Student: The target is glutamate racemase from Campylobacterota: MKVGVFDSGLGGLTVLKSILKVLKNAEIFYIADTAYAPYGEKDSALILKRCEDITNYLLKEYKIDALIVACNTATSAAIKHLRDNFSSLIVIGTEPGIKPAILNTKSSNIGILATPSTLKSDKYQLLVNELSSIKKVNLFEQACPGLAMQIEKGEINTLTTYKMLEEWLIPMKEANVDTIVLGCTHYPLISQTIKKIMGEDITLIQTGDAIAKRLLSLSEEKGHKNIGDLKVTVLHTGLINLDMIENILENKNIEVRKCEI

The starting binder is a nanobody, numbered sequentially along its chain: QVQLQESGGGLVQPGGSLTLSCAASGYTFSDNSMGWFRQAPGKENEGVAAISSSGRTTTYADSVKGRFTISRDNAKDTVYLRMNSLKPEDTAIYYCASIGYYSGTETEADYWGQGTQVTVSS

Predicted starting complex, target first:
């Protein structure tokens, strides 16, 4: 099975890391569209065009069977368009981890770490209202301004990042939160710091795990056996931080190439 | 103060070889990814090759893959570009650069060298 994965930068590598845990027989082509990063600072028409061009590139050059849109901005801008225009291609977007958190919690107290804009969005609020009717839970929503930037800078194990998280997490710990939704593709990278504050028993729900499970299910539906060789190529359109790739993918021998799209 | 100094450029015939060196000082070289960039007359600056701080991960532009090899020696604070099978289109000023941790463009690097000329002509 040939799988394309893309993001504007390296945040989508957290999704790739989840896929690598469960998928044992695939060729995976990850695109970091770093020449056009960040997507959140571009208009939707430009982002839609980039998503289409990346999809065409992956289809032409690598004949992918499935596409993972590992970017919330790209999913919001383009997921319907990609599904409509590439109807034979399996297209999986970024899925919120709130439903798995509702099913997992034993305390009925769930933390949500997300960007301020995500928490304010109509899409997020509608999703929360719908899912809250399934089971009675208490949601402890925390906007995390600046956290994604700290992570992108590599400031993962610094005192500054620890203190930011501590301030946000102490109220959740006091409320007996047992499950936290990581509402940004960057946030899995600071999971160890969250566990130092909340305790090792805290369950962290990330978007990548849900995407990986769905991809594995679709692969099995198509008759692929999950035994064999796994090959990963990281492609980039602009400058890329190779040390971040090594750190996120744990120094695997990953092929990295520059490409033009 | 940070300094990156390239050396090893010069005139070479097509099919020939050169090795560029870039000596770094004034910062912790072993903590930084490094890259080689080039600018041909009338063209934009382009990334040629990059190497992780550990030296384990490399990336190359398609135009040089298989012909050029980037390497580093962290004990000497030096990055190298071995260029084989040189072509006239490789003629450019070559710059080494310390690559920023998070950059959104091909031209954003933390520090740049002054450049060394490579000329490939028959």
């Amino acid at each position: 099975m040939k799988v394309g994965v893309f993001d504007s930068g390296l945040g989508g590598l957290t999704v790739l890391k989840s896929i690598l845990k469960v998928l044992k027989n695939a060729e995976i082509f990850y695109i970091a569209d770093t020449a056009y990063a960040p997507y959140g600072e571009k208009d939707s028409a430009l982002i839609l065009k980039r998503c289409e061009d990346i999809t065409n590139y992956l289809l032409k050059e690598y004949k992918i069977d499935a596409l993972i849109v590992a970017c919330n901005t790209a999913t919001s801008a383009a997921i319907k368009h990609l599904r409509d225009n590439f109807s034979s291609l399996i297209v999986i977007g970024t899925e919120p981890g709130i439903k798995p958190a509702i099913l997992n919690t034993k305390s009925s107290n769930i933390g949500i770490l997300a960007t301020p804009s995500t928490l304010k969005s109509d899409k997020y609020q509608l999703l929360v209202n719908e899912l809250s009717s399934i089971k009675k839970v208490n949601l402890f929503e925390q906007a995390c301004p600046g956290l994604a930037m700290q992570i992108e800078k590599g400031e993962i194990n610094t005192l500054t990042t620890y203190k930011m998280l501590e301030e946000w997490l102490i109220p959740m710990k006091e409320a007996n939160v047992d499950t936290i939704v990581l509402g940004c593709t960057h946030y899995p990278l600071i999971s160890q710091t969250i566990k130092k504050i909340m305790g090792e028993d805290i369950t962290l729900i990330q978007t990548g795990d849900a995407i990986a499970k769905r991809l594995l299910s679709l692969s099995e539906e198509k008759g692929h056996k999950n035994i064999g060789d796994l090959k990963v190529t990281v492609l980039h359109t602009g400058l890329i931080n190779l040390d971040m790739i090594e750190n996120i993918l744990e120094n695997k021998n990953i092929e990295v190439r520059k490409c033009e799209i | 103060q940070v300094q990156l100094q390239e050396s090893g450029g010069g005139l070479v015939q097509p099919g020939g070889s050169l090795t560029l060196s870039c000596a770094a000082s004034g910062y912790t070289f072993s903590d930084n990814s490094m890259g080689w960039f080039r600018q041909a007359p009338g063209k934009e600056n382009e990334g040629v090759a990059a190497i992780s701080s550990s030296g384990r991960t490399t990336t190359y532009a398609d135009s040089v893959k298989g012909r050029f090899t980037i390497s580093r020696d962290n004990a000497k604070d030096t990055v190298y570009l071995r260029m084989n099978s040189l072509k006239p289109e490789d003629t450019a000023i070559y710059y080494c650069a310390s690559i920023g941790y998070y950059s959104g463009t091909e031209t954003e690097a933390d520090y740049w060298g002054q450049g060394t000329q490579v000329t490939v002509s028959s």

Where does it sit?

Tutor: Its CDR2 meets a target helix carrying Leu242, Asp243 and Glu246, and the strand around Val256. Its CDR3 lies along the target's Gly238 to Asn241 loop, reaching Glu152 and Lys153. All structures and binding effects here are computed, not measured.

Student: Every mutation is in the binder, made on the incumbent, the best design so far. Take p.Ser52His with p.Ser53Tyr, in CDR2. Ser52 rests on the target's Leu242 and hydrogen-bonds to Glu246; Ser53 bonds to Asp243. Is this a predicted downgrade?

Tutor: Yes, a large one, with no reliable placement on the target. Rings probably crowd a spot where small hydroxyls fit, though either mutation could be responsible.

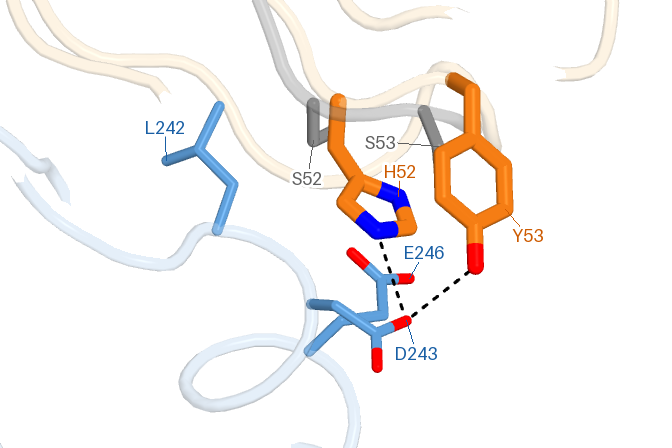
p.Ser52His and p.Ser53Tyr by target Leu242, Asp243 and Glu246, with old side chains gray, new ones orange and target residues blue. These views use one predicted model apiece and draw its polar contacts as dashes; the discussion ignores those that don't recur across predictions.

Student: Arg56 in CDR2 forms a salt bridge with the target's Glu246 and bonds to Asn251. Glu106 in CDR3 touches Gly238 and pairs with Lys258, near Glu260. Is p.Arg56Ser with p.Glu106Gln predicted to bind more strongly?

Tutor: No, it appears comparable. Ser56 hydrogen-bonds to Glu246, while Gln106 makes no lasting contact. Losing the repulsion from Glu260 may offset the lost salt bridges.

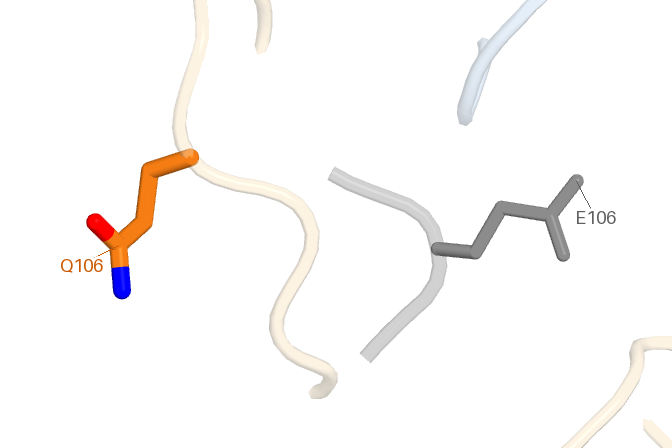
p.Glu106Gln, with the old binder laid onto the new pose and no target residue close enough to draw.

Student: Ile51 grazes the target's Leu242, and Ser53 holds Asp243 through backbone and side chain. Would I regret ordering p.Ile51Pro with p.Ser53Gly?

Tutor: Probably; predicted binding gets much worse, and the pose is uncertain. Proline removes a backbone donor and glycine a hydroxyl, so either might unsettle CDR2.

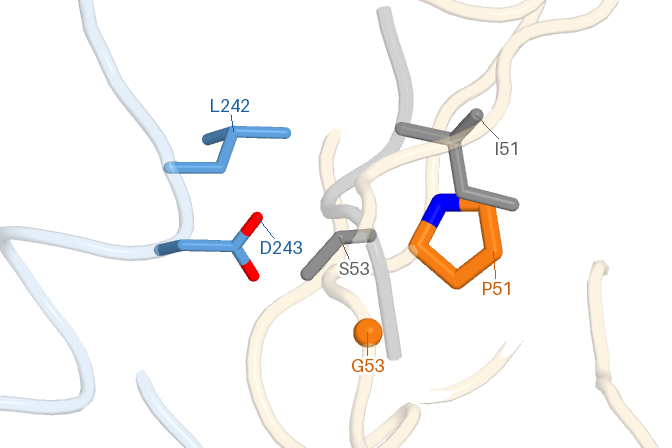
p.Ile51Pro and p.Ser53Gly by target Leu242 and Asp243.

Student: In CDR2, Thr57 and Thr59 both lean on the target's Leu242 and Val256. Thr57 also bonds to Glu246, and Thr59 to His236 and the Lys258 backbone. Is p.Thr57Asn with p.Thr59Ser a downgrade?

Tutor: Yes, a large predicted one, without a trustworthy pose. Both remain polar but lose threonine's methyl group, which may matter against that hydrophobic patch.

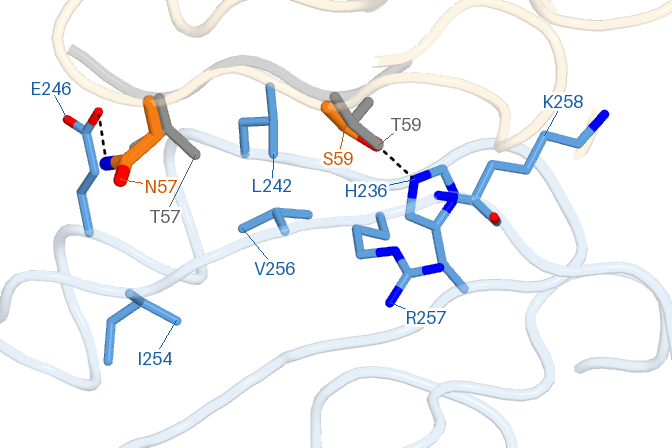
p.Thr57Asn and p.Thr59Ser near target His236, Leu242, Glu246 and Val256.

Student: Thr57 has those same contacts, and Thr105 in CDR3 just brushes the target's Leu239. Is p.Thr57Trp with p.Thr105Leu predicted to bind more strongly?

Tutor: No, it appears far weaker, and no convincing complex emerges. Tryptophan may be too big between helix and strand, but the leucine could contribute.

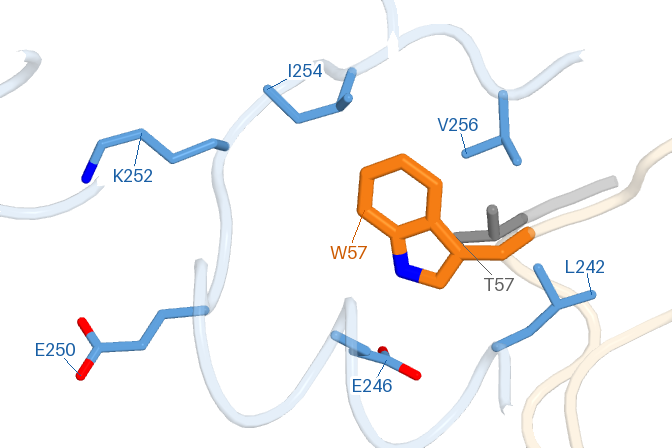
p.Thr57Trp near target Leu242, Glu246, Ile254 and Val256.

Student: Thr107 in CDR3 also only brushes the target's Leu239. Would I regret p.Thr107Ala?

Tutor: No, it greatly improves predicted binding and becomes the incumbent. Ala107 makes no lasting contact, but the binder's Gly100 backbone gains a hydrogen bond to Asn241. Perhaps the smaller side chain lets CDR3 settle differently.

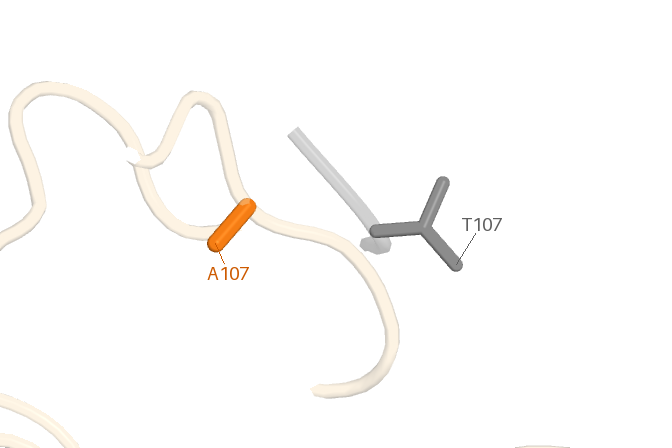
p.Thr107Ala, with the old binder laid onto the new pose and no target residue close enough to draw.

Student: Tyr102 in CDR3 now bonds backbone to backbone with the target's Ile240. Should p.Tyr102Trp count as a downgrade?

Tutor: No, essentially a lateral move in the predictions, so tyrosine stays. Trp102 keeps that bond, suggesting another large aromatic fits. The binder's Gly100 and Tyr101 lose their bonds to Asn241 and Glu152 at no evident net cost.

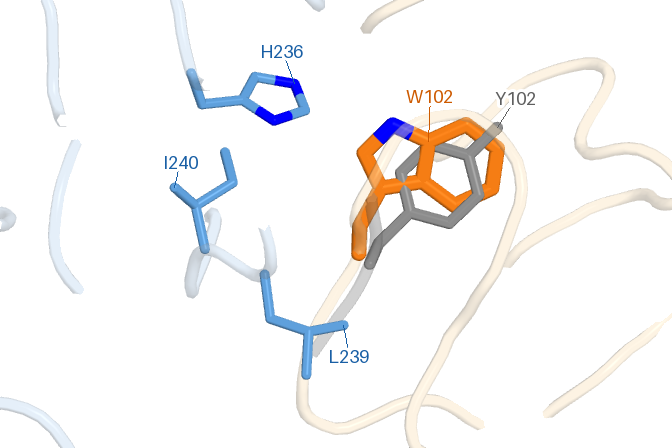
p.Tyr102Trp near target His236, Leu239 and Ile240.

Student: Arg56 lies against the target's Glu246 and Asn251, bonding to both, while Tyr102 holds Ile240. Is p.Arg56Thr with p.Tyr102Phe predicted to bind more strongly?

Tutor: No, much more weakly. Thr56 hydrogen-bonds to Glu246, but Phe102 only skims the loop and loses the backbone bond. The earlier tolerance of Ser56 points toward position 102, without isolating it.

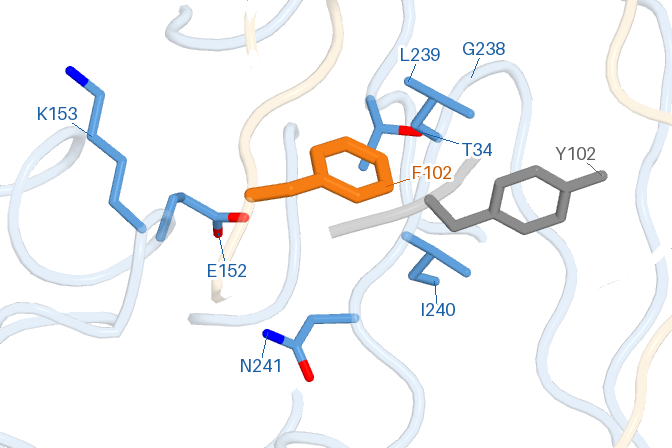
p.Tyr102Phe near target Gly238, Leu239 and Ile240, with the old binder laid onto the new pose.

Student: Ser53 bonds to the target's Asp243, and Ser103 in CDR3 rests on Leu239. Would I regret p.Ser53Asn with p.Ser103Thr?

Tutor: Probably; predicted binding drops sharply. Thr103 touches Gly238 as well as Leu239. Asn53 presses on Asp243 and keeps the backbone bond, but loses the side-chain one, and Gly100 releases Asn241. The missing hydroxyl at 53 is a plausible cause.

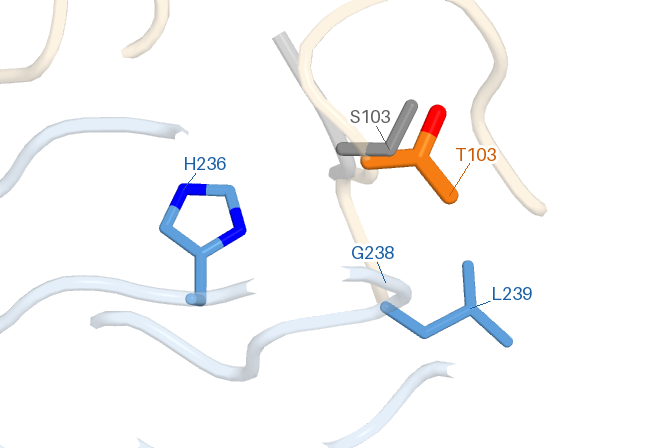
p.Ser103Thr near target His236, Gly238 and Leu239.

Student: Thr59 now sits against the target's Leu242 and Val256, bonding to the Val256 backbone. Is p.Thr59Ile a downgrade?

Tutor: Yes, a large predicted one. Ile59 keeps the packing and adds His236, and the binder's Ser103 gains a bond to Lys258. But isoleucine has no hydroxyl, so it likely leaves the strand's polar edge unsatisfied.

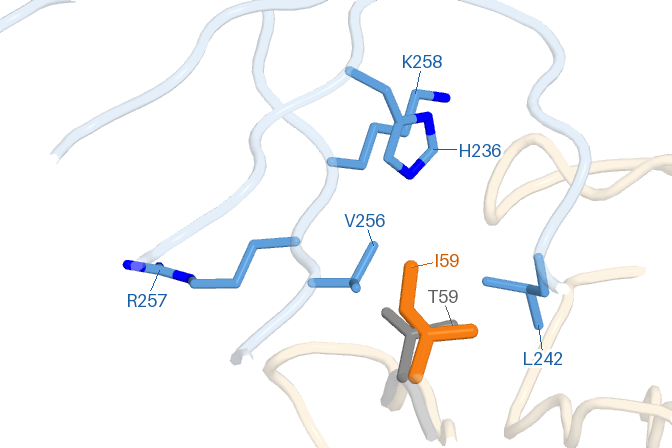
p.Thr59Ile near target His236, Leu242 and Val256.

Student: Back to Arg56, on the target's Glu246 and Asn251, and Tyr102, on Ile240. Is p.Arg56Lys with p.Tyr102Leu predicted to bind more strongly?

Tutor: No, far more weakly. Lys56 hardly reaches Glu246, Leu102 has no stable contact, and the binder shifts, loosening Gly100 and Tyr101. Keeping the charge at 56 doesn't preserve the salt bridge, though the blame may be shared.

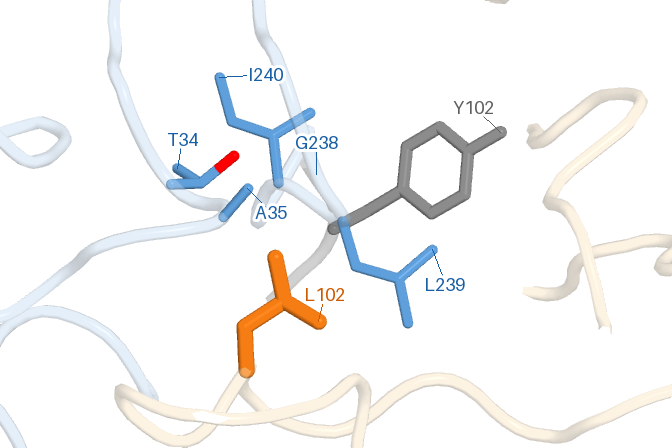
p.Tyr102Leu near target Gly238, Leu239 and Ile240, with the old binder laid onto the new pose.

Student: Thr57 bonds to the target's Glu246. Tyr101 in CDR3 bonds to the Glu152 backbone and nestles against Lys153, Leu239, Ile240 and Asn241. Would I regret p.Thr57Arg with p.Tyr101Phe?

Tutor: Probably; predicted binding gets much worse, with no dependable pose. Every variant replacing Thr57 has fared this way, hinting at a tight fit, but each carries a second mutation.

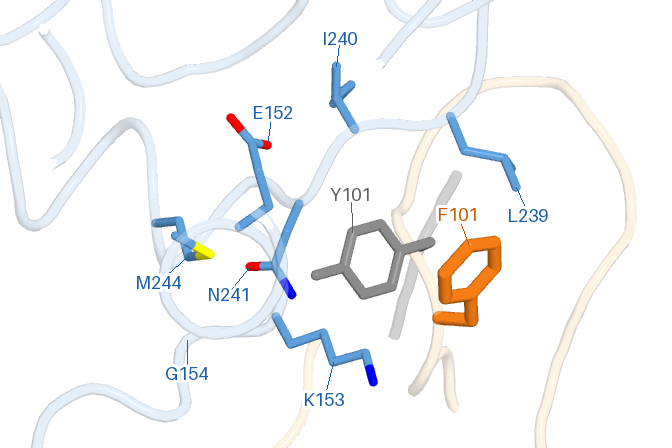
p.Tyr101Phe near target Glu152, Lys153, Leu239 and Asn241, with the variant laid onto the earlier pose.

Student: Ala50 in CDR2 lightly touches the target's Leu242. Is p.Ala50Glu a downgrade?

Tutor: Yes, a plain predicted downgrade. Glu50 only grazes His236, Leu239, Ile240 and Leu242, and the binder shifts, costing Gly100 and Tyr101 their bonds. An unpaired charge probably suits this largely hydrophobic spot poorly.

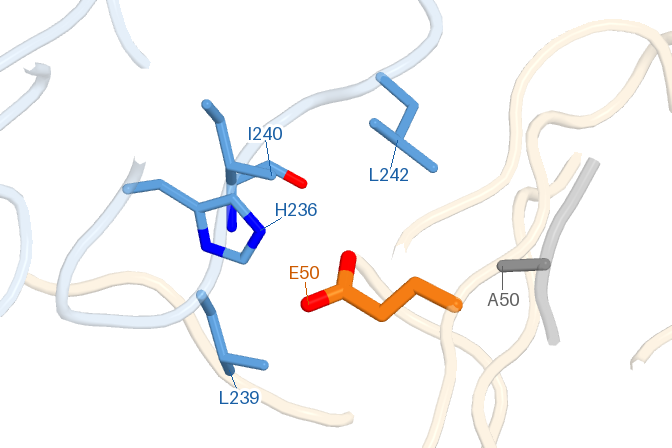
p.Ala50Glu near target His236, Leu239, Ile240 and Leu242.

Student: Ser33 in CDR1 hydrogen-bonds to the target's Asp243. Is p.Ser33Ala predicted to bind more strongly?

Tutor: No, much more weakly. Ala33 scarcely meets Asp243, so this incumbent seems to depend on the serine hydroxyl.

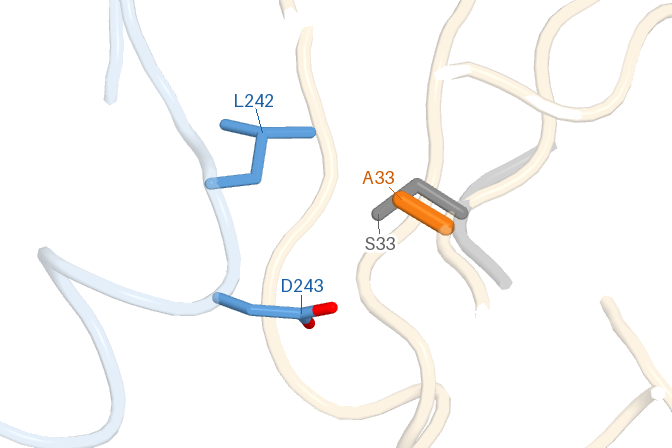
p.Ser33Ala by target Leu242 and Asp243.

Student: Ser54 in CDR2 bonds to the target's Glu246. Tyr101 bonds to Glu152 and lies against Lys153 and the loop. Would I regret p.Ser54Lys with p.Tyr101Leu?

Tutor: No, predicted binding improves, and both join p.Thr107Ala in the incumbent. Leu101 keeps the packing without the Glu152 bond. Lys54 lies along Glu246, which now takes backbone bonds from binder residues 54 to 56. The Arg56 salt bridge goes, as do Thr57's side-chain bond and Gly100's bond. Cradling that carboxylate in backbone amides may explain the gain, but neither mutation is isolated.

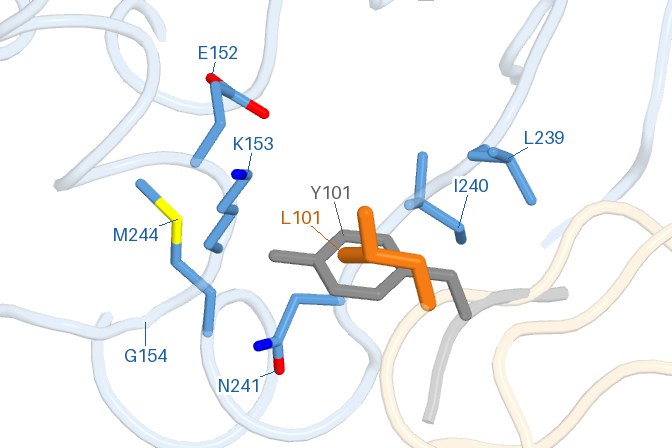
p.Tyr101Leu near target Lys153, Leu239, Ile240 and Asn241.

Student: Ser33 still bonds to the target's Asp243. On this incumbent, is p.Ser33Ala a downgrade?

Tutor: No, essentially a lateral move in the predictions, and serine stays. Ala33 again scarcely meets Asp243, so its contacts don't explain the difference. Perhaps the rearranged hold on Glu246 makes this bond dispensable.

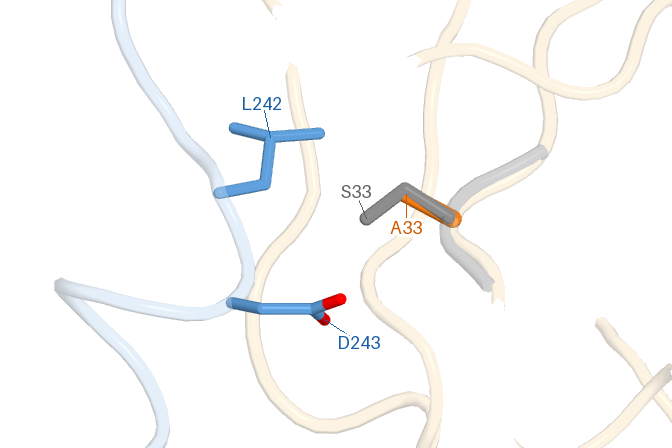
p.Ser33Ala by target Leu242 and Asp243.

Student: Tyr102 still has its backbone bond to the target's Ile240. Is p.Tyr102Lys predicted to bind more strongly?

Tutor: No, it appears weaker. Lys102 makes no lasting contact, and the binder's Leu101 and Ser103 both slip off Leu239. The side chain seems to help position this stretch of CDR3, even though the bond is a backbone one.

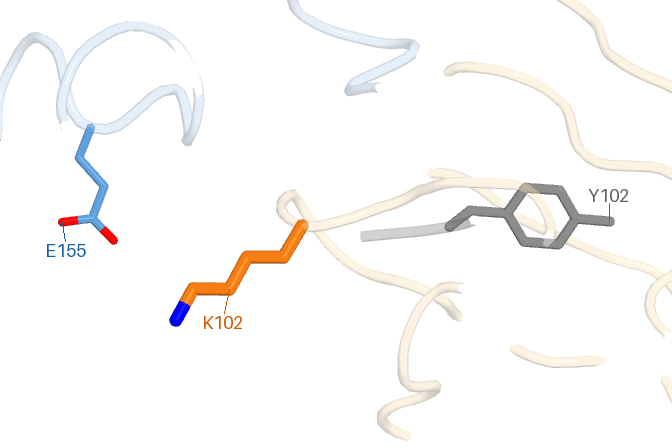
p.Tyr102Lys near target Glu155, with the old binder laid onto the new pose.

Student: Which design is best overall, and what does this target want?

Tutor: The one carrying p.Ser54Lys, p.Tyr101Leu and p.Thr107Ala. It is predicted to bind far better than the start, with a confidently modelled interface: QVQLQESGGGLVQPGGSLTLSCAASGYTFSDNSMGWFRQAPGKENEGVAAISSKGRTTTYADSVKGRFTISRDNAKDTVYLRMNSLKPEDTAIYYCASIGLYSGTEAEADYWGQGTQVTVSS

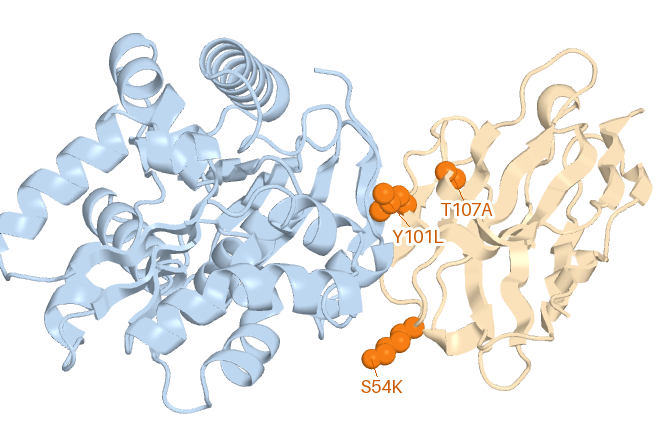
The whole final complex, with the target pale blue, the binder pale orange and side chains that differ from the start as orange spheres.

Tutor: The predictions favor a CDR2 rich in hydrogen-bond donors facing the target's Asp243 and Glu246: small hydroxyls at binder positions 52 and 53, and backbone amides at 54 to 56. A salt bridge there appears optional, and the value of Ser33 depends on the background. Along the target's Ile254 to Val256 strand, they favor backbone pairing through the binder's Thr58, with threonines at 57 and 59. The evidence is firmest at 59, which seems to need its hydroxyl as well as its packing.

In CDR3, they favor hydrophobic packing at 101, where leucine serves alongside Lys54, tyrosine or tryptophan at 102 to keep the backbone on the target's Ile240, and alanine over threonine at 107. They argue against glutamate at 50, isoleucine at 59, lysine at 102 and, from paired mutations only, proline at 51 or bulk at 52, 53 and 57.